Engineer: The target is a domain of scm-like with four MBT domains protein 1, isoform X1, from Stegodyphus dumicola: MELCFSAKVNDLFKVTTVIKEISHLESNPLDWSVEEVVKYLQKTDCAPLAPLLKDQEIDGQALLMLNIANVQEYLHLKPEPAKKFCCLIKSLKIEFFTHFTV

The starting binder is a nanobody, numbered sequentially along its chain: EVQLVESGGGLVQTGGSLRLSCTASGSIFIFDLMGWYRQVPGTQYELVAGIFDDGDTYYEDSVKGRFTISRDNAKNTLYLQMNSLKPEDTGMYYCAGLPGDDLGTSWGQGTQVTVSS

Predicted starting complex, target first:
């Protein structure tokens, strides 16, 4: 999967490993509870952010609604975690767009 | 609610090019992700290409290097430049944007692309 790797060199740290995990979603992310979001993150390189998302009560609907341009400031993320999380959100939005919008 | 209208489809020979346009009734910058889907009737919709508002793109493997997605927020228009077309690219092409009004996806009515041998 080249979702985050097919970009230019300066985008290489947008790791596609998360994309491979996401491509096998078993359920519609719109229906995920906060606990399901937490479990999902724990399977990715964004696992350290799971407690934050739990504290903010981010469920699947909220996760899909996060604006990529604003999410770093909204959640007060340091640059490196923010890049990983933005890659995760983009991958999730693509997976949702691909499999659950019809 | 933003309305999306596709245009630019048609009949083209293998190896040819087409440029699809998708014009919105309102500002497209509200869509964090826009994309093009295609469908051969009776089959599943396939996401062909997507573009985020920061310019990052996604392409389905079979179209990489041949198709280019772009968006022009000033014209409220999404584009798909399709080069080196193959018969397997034949289908109805739909423009879509996320998020829609109720966290669904806003869809257009489609434009037909037919690639002859």
């Amino acid at each position: 999967m080249e979702l985050c790797f097919s970009a230019k060199v300066n985008d290489l740290f947008k790791v596609t490993t998360v994309i491979k995990e996401i491509s096998h979603l078993e359920s519609n992310p719109l229906d995920w509870s906060v606990e399901e979001v937490v479990k999902y993150l724990q399977k990715t390189d964004c696992a350290p952010l799971a407690p934050l998302l739990k504290d903010q009560e981010i469920d699947g609907q909220a996760l899909l609604m996060l604006n990529i341009a604003n999410v770093q400031e909204y959640l007060h993320l340091k640059p490196e975690p923010a890049k990983k999380f933005c890659c995760l959100i983009k991958s999730l939005k693509i997976e949702f767009f691909t499999h659950f919008t019809v | 609610e933003v309305q999306l209208v596709e245009s630019g489809g048609g009949l083209v020979q293998t190896g040819g090019s087409l440029r699809l346009s998708c014009t919105a009734s309102g500002s497209i910058f509200i869509f964090d992700l826009m994309g093009w889907y295609r469908q051969v009737p009776g089959t599943q919709y396939e996401l062909v290409a997507g573009i985020f508002d920061d310019g990052d793109t996604y392409y389905e493997d079979s179209v990489k290097g041949r198709f280019t997605i772009s968006r022009d927020n000033a014209k409220n228009t999404l584009y798909l430049q399709m080069n080196s077309l193959k018969p397997e690219d034949t289908g109805m092409y739909y423009c879509a944007g996320l998020p829609g009004d109720d966290l669904g996806t806003s869809w257009g009515q489609g434009t037909q692309v037919t690639v002859s041998s």

How does it sit?

Analyst: Structures and outcomes here all come from computation rather than experiment. The nanobody covers the target helix bearing K90, K93, I94 and F97. Its L33, Y37, F52 and L98 pack against that helix, its D32, D54 and D56 pair with the lysines, and CDR3 reaches target M65.

Engineer: Take D32W/A96W. Binder D32 touches target I68 and forms a salt bridge with K93, while binder A96 rests on target F97.

Analyst: Computed binding goes down sharply, leaving no reliable pose. Losing the charge pair, crowding F97, or both could be responsible.

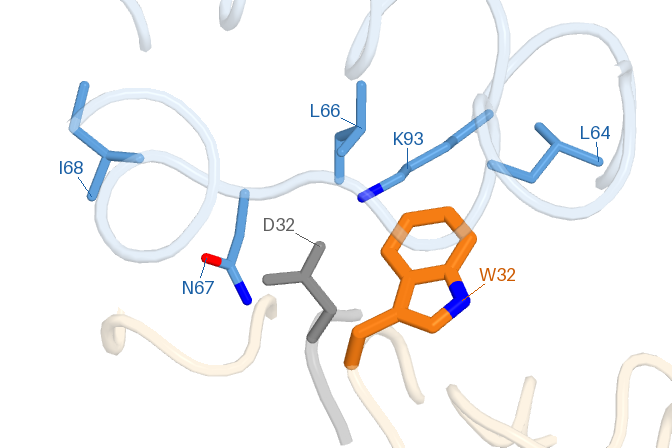
D32W near target I68 and K93, with the old side chain gray, the new one orange and target residues blue. Here and below, any dashes link polar atoms that lie close in one sampled model; the discussion ignores those that don't recur across predictions.

Engineer: What about F52H/T105E? F52 in CDR2 contacts target I68, K90, K93 and I94; T105 in CDR3 contacts target F97 and T101.

Analyst: The variant is predicted to bind far worse, and its placement is uncertain. Both mutations add polarity against largely nonpolar surfaces, which may be costly.

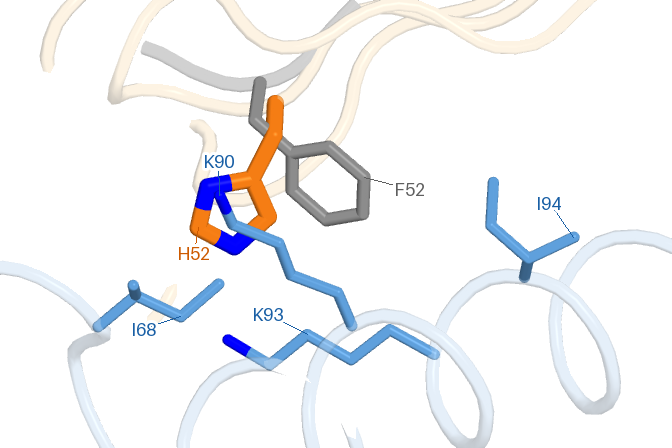
F52H overlaid on the earlier pose, beside target I68, K90, K93 and I94.

Engineer: And F52S/Y58R? Besides the phenylalanine, this replaces a CDR2 tyrosine lying against target L3 and I94.

Analyst: Predicted binding is greatly reduced, with no dependable pose. Removing both rings probably uncovers I94, and arginine brings positive charge toward a lysine-bearing helix.

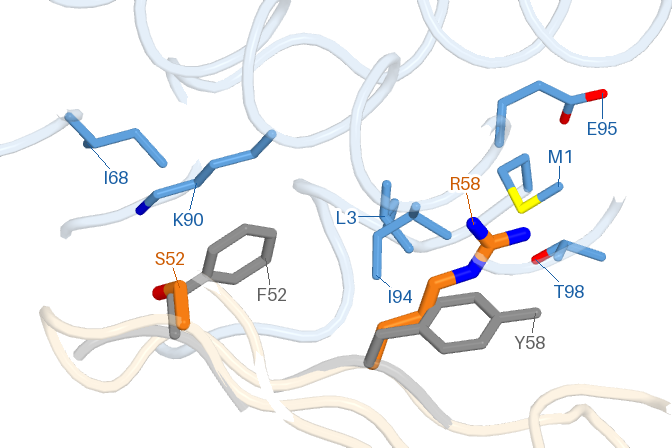
F52S/Y58R overlaid on the earlier pose, near target L3, K90 and I94.

Engineer: In D56W/L98I, the aspartate pairs with target K90, and the leucine touches target K93, F96 and F97.

Analyst: That is predicted to be deleterious. W56 spreads over target L3, C4, F5, K90 and I94 but cannot form the salt bridge, and I98 misses K93. The added packing apparently doesn't repay those losses.

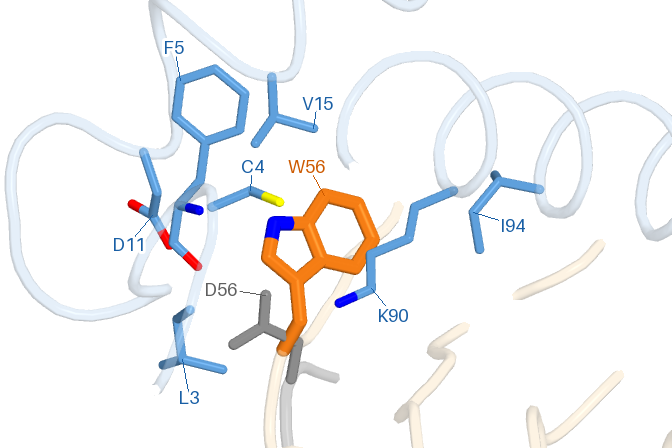
D56W among target L3, C4, F5, K90 and I94.

Engineer: How does L33I/F52E fare? L33 in CDR1 touches target K93, I94 and F97, sharing the first two with F52.

Analyst: Computed binding drops steeply, and no convincing pose emerges. Glutamate might pair with a lysine, but likely covers I94 poorly. The branched isoleucine may also fit badly.

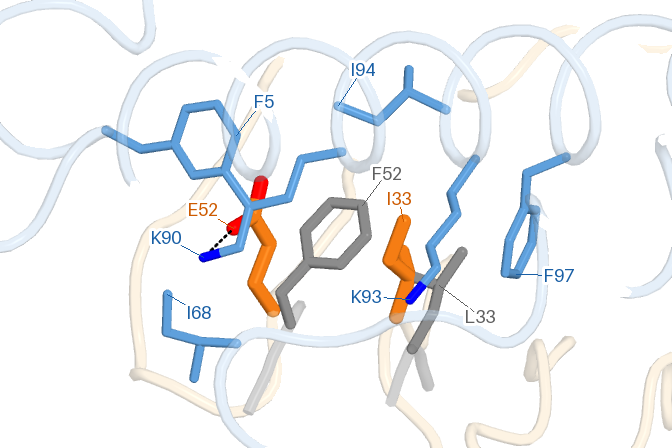
L33I/F52E near target K90, K93, I94 and F97.

Engineer: D32N/F52Q puts amides in place of the aspartate paired with target K93 and the ring beside it. What happens?

Analyst: Predicted binding falls a long way, again without a trustworthy pose. Every polar replacement of F52 so far accompanies a large loss, suggesting a need for hydrophobic bulk, though each comes with another mutation.

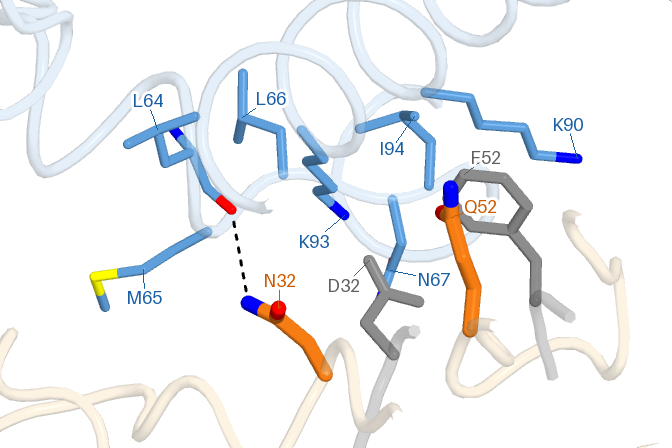
D32N/F52Q near target K90, K93 and I94.

Engineer: Consider L33Y/T57Y. L33 sits on the target helix, while T57 in CDR2 only grazes target L3.

Analyst: Predicted binding is improved, making this the parent sequence. The pose shifts: Y57 lies against target T16 and V18 and forms backbone hydrogen bonds with T17 and I19. Y33 covers target I94 and F97, and binder Y37 gains a hydrogen bond to target T98. Pairing with the target strand plausibly adds a second anchor, though neither mutation can take sole credit.

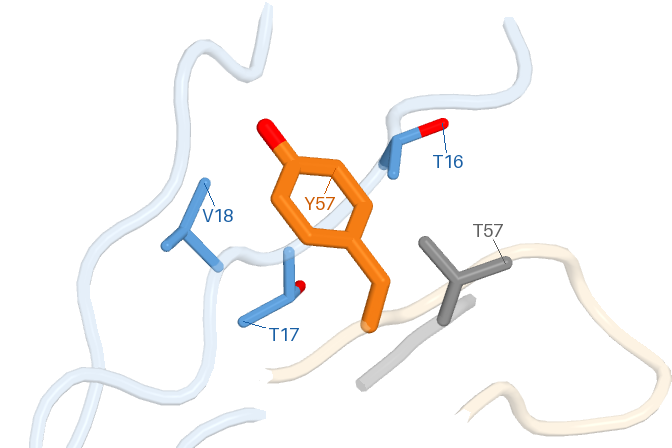
T57Y beside target T16, T17 and V18.

Engineer: From there, what about D32Y/Y58F? D32 still pairs with target K93, and Y58 now touches target I19 and I22.

Analyst: It is predicted to bind much worse, with no settled pose. Phenylalanine keeps the ring, so the lost salt bridge is the likelier cause, consistent with the other D32 replacements. The missing hydroxyl could matter too.

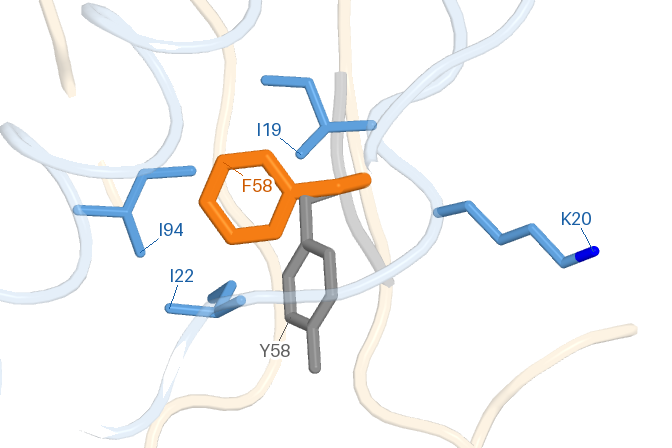
Y58F overlaid on the earlier pose, near target I19 and I22.

Engineer: L103D/T105L changes CDR3, where L103 nestles among target L30, L64, M65 and F96, and T105 meets target F97 and T101.

Analyst: The pair is predicted to be strongly deleterious, and no pose is credible. Burying aspartate in that hydrophobic patch is probably expensive, and leucine may be too large at 105.

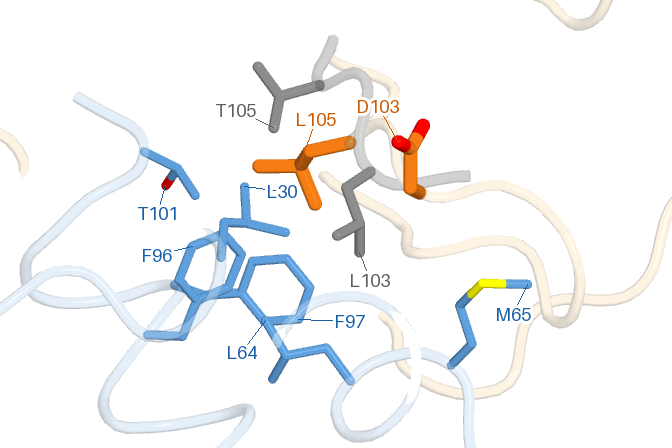
L103D/T105L near target L30, L64, M65, F96, F97 and T101.

Engineer: And Y33W/G97D? Y33 covers target I94 and F97, and binder G97 just brushes target F97.

Analyst: Computed binding goes down. W33 keeps those partners and D97 adds little, but the pose moves. Binder F31 gains target L64 and M65, while binder Y37 loses F97 and T98. Either larger side chain might displace the framework.

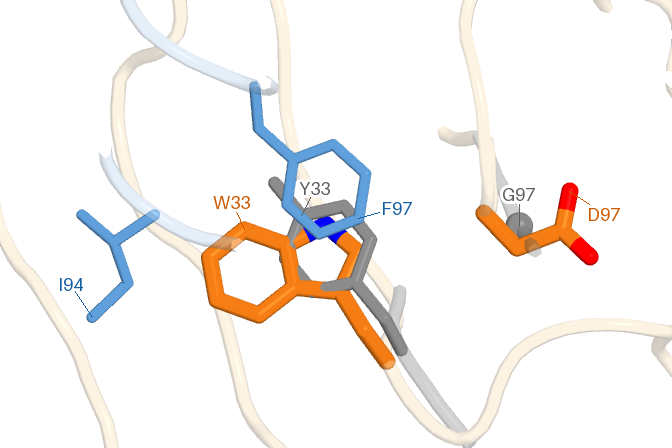
Y33W/G97D near target I94 and F97, with the old binder overlaid on the new pose.

Engineer: In G100K/T105S, the glycine hardly reaches target M65, and the threonine contacts target F97 and T101. What follows?

Analyst: This is predicted to be beneficial and becomes the parent sequence. K100 remains peripheral, S105 touches only F97, and binder L103 loses target L30. The contacts don't explain the gain, although a small residue at 105 would fit the earlier losses with glutamate and leucine.

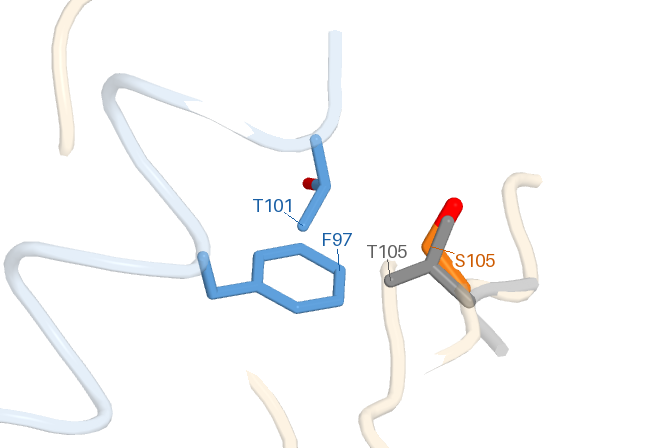
T105S beside target F97 and T101.

Engineer: Y33L/Y58D restores the leucine facing target I94 and F97, and replaces the ring on target I19 and I22.

Analyst: Predicted binding is reduced. L33 retains both partners, but D58 touches target L3 instead, and binder F52 loses I19. Binder Y57 now makes a backbone hydrogen bond with target L3. The ring at 58 may help hold CDR2 against the strand.

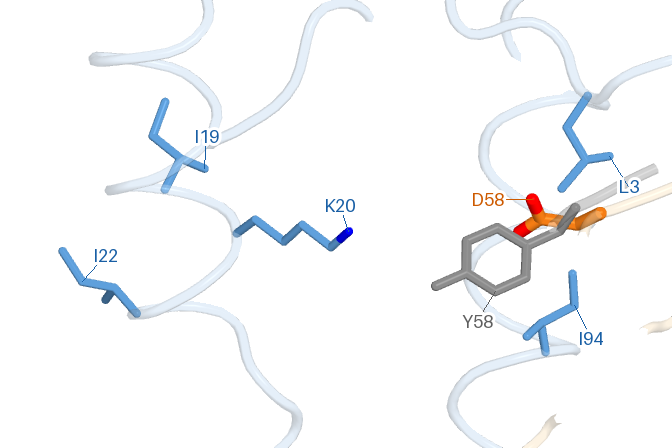
Y58D near target L3, I19 and I22.

Engineer: What of P99R/D101E in CDR3? P99 has no persistent target contact now, and D101 skims target M65.

Analyst: Computed binding goes up, so both mutations join the parent sequence. Neither new side chain engages the target appreciably, but binder L98 gains contact with target F96. An indirect change in loop shape is possible.

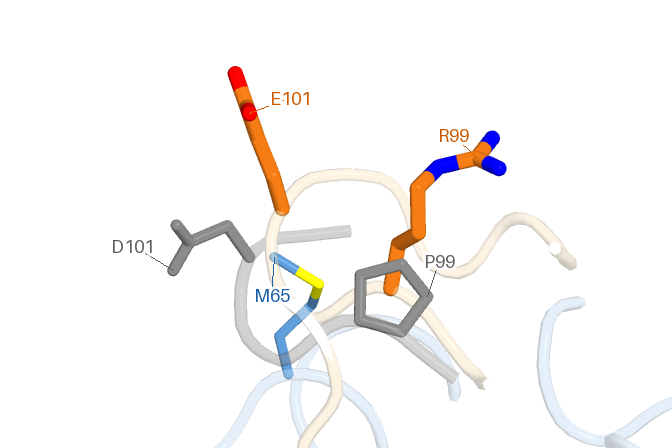
P99R/D101E near target M65.

Engineer: Take Y57S/G97L. Y57 rests on target T16 and V18, with backbone bonds to T17 and I19; binder G97 scarcely meets target F97.

Analyst: The variant is predicted to bind far worse. The pose shifts, S57 has no lasting contact, and binder D56 loses target T17. L97 adds little. Serine may support strand pairing poorly, or a side chain at 97 may disturb CDR3, as aspartate possibly does.

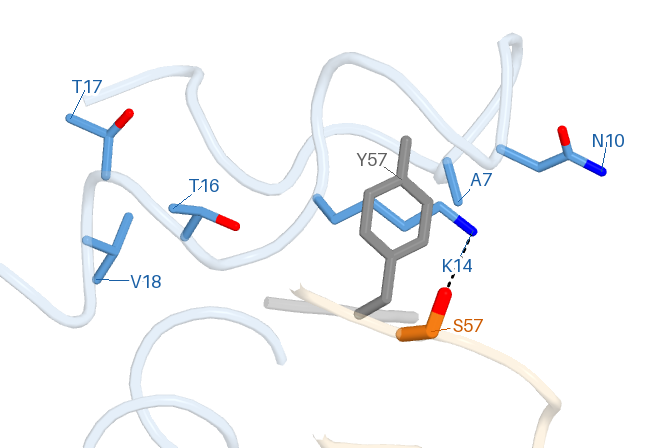
Y57S near target T16, T17 and V18.

Engineer: Y57T/E101D reverts both the tyrosine on the target strand and the glutamate at the edge of target M65.

Analyst: Predicted binding is essentially unchanged, and the parent sequence stays. T57 loses the ring's packing yet keeps both backbone bonds, while D101 stays marginal. The pairing therefore seems more important than the ring, and threonine favors strand geometry more than serine does.

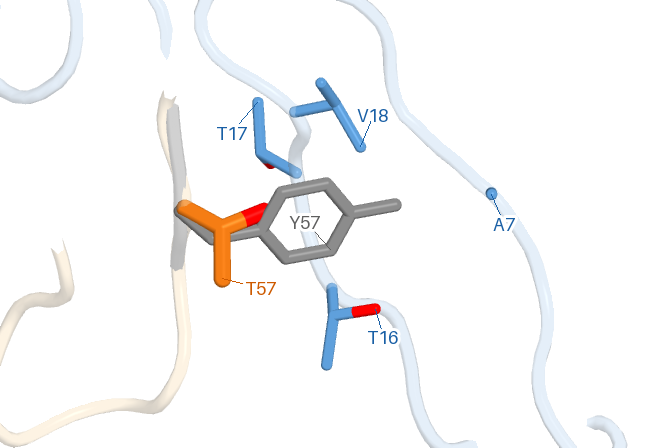
Y57T beside target T16, T17 and V18.

Engineer: And F52V/D56Y? F52 contacts target I19, K90, K93 and I94. D56 pairs with target K90 and hydrogen-bonds to the backbone of T17.

Analyst: It is predicted to bind worse. In a shifted pose, V52 reaches only K90 and I94. Y56 packs broadly and hydrogen-bonds to target S91, but binder D54 and D56's salt bridges to K90 disappear, with only one gained by binder D53. As with W56, extra packing seems a poor exchange for the charge.

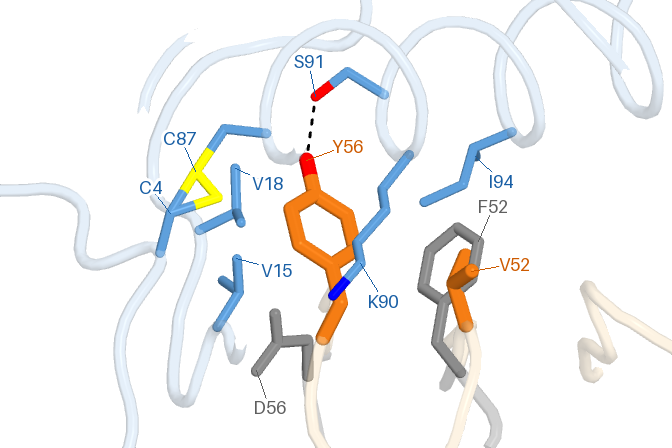
F52V/D56Y near target C4, V15, K90, S91 and I94.

Engineer: Which design comes out best overall?

Analyst: The one carrying L33Y/T57Y/P99R/G100K/D101E/T105S, predicted to bind far better than the start, with a confidently modelled interface: EVQLVESGGGLVQTGGSLRLSCTASGSIFIFDYMGWYRQVPGTQYELVAGIFDDGDYYYEDSVKGRFTISRDNAKNTLYLQMNSLKPEDTGMYYCAGLRKEDLGSSWGQGTQVTVSS

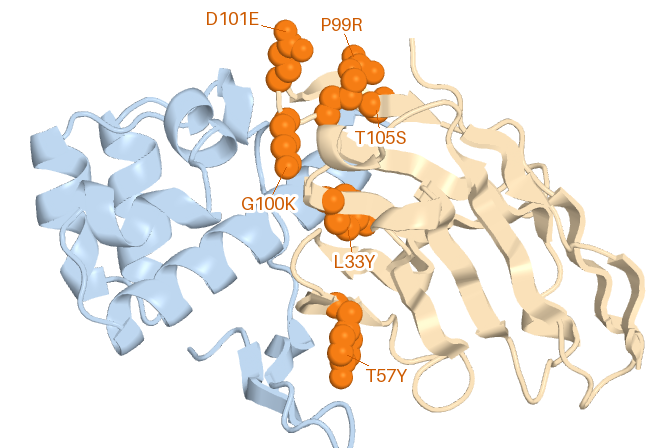
The final complex, with the target pale blue, the binder pale orange and changed side chains as orange spheres.

Engineer: What does this target want from a binder?

Analyst: The predictions favor hydrophobic cover for target I94, F96 and F97, supplied by binder Y33, Y37, F52, Y58 and L98, with L103 on target L64 and M65. They favor acids at binder 32, 54 and 56 facing target K93 and K90, and tyrosine or threonine at binder 57, pairing through its backbone with target T17 and I19.

Since the mutations come in pairs, individual preferences remain inferences. They point toward keeping binder 96, 97 and 105 small, and avoiding polar or smaller residues at 52, charge at 58 or 103, and aromatics in place of the lysine-pairing aspartates.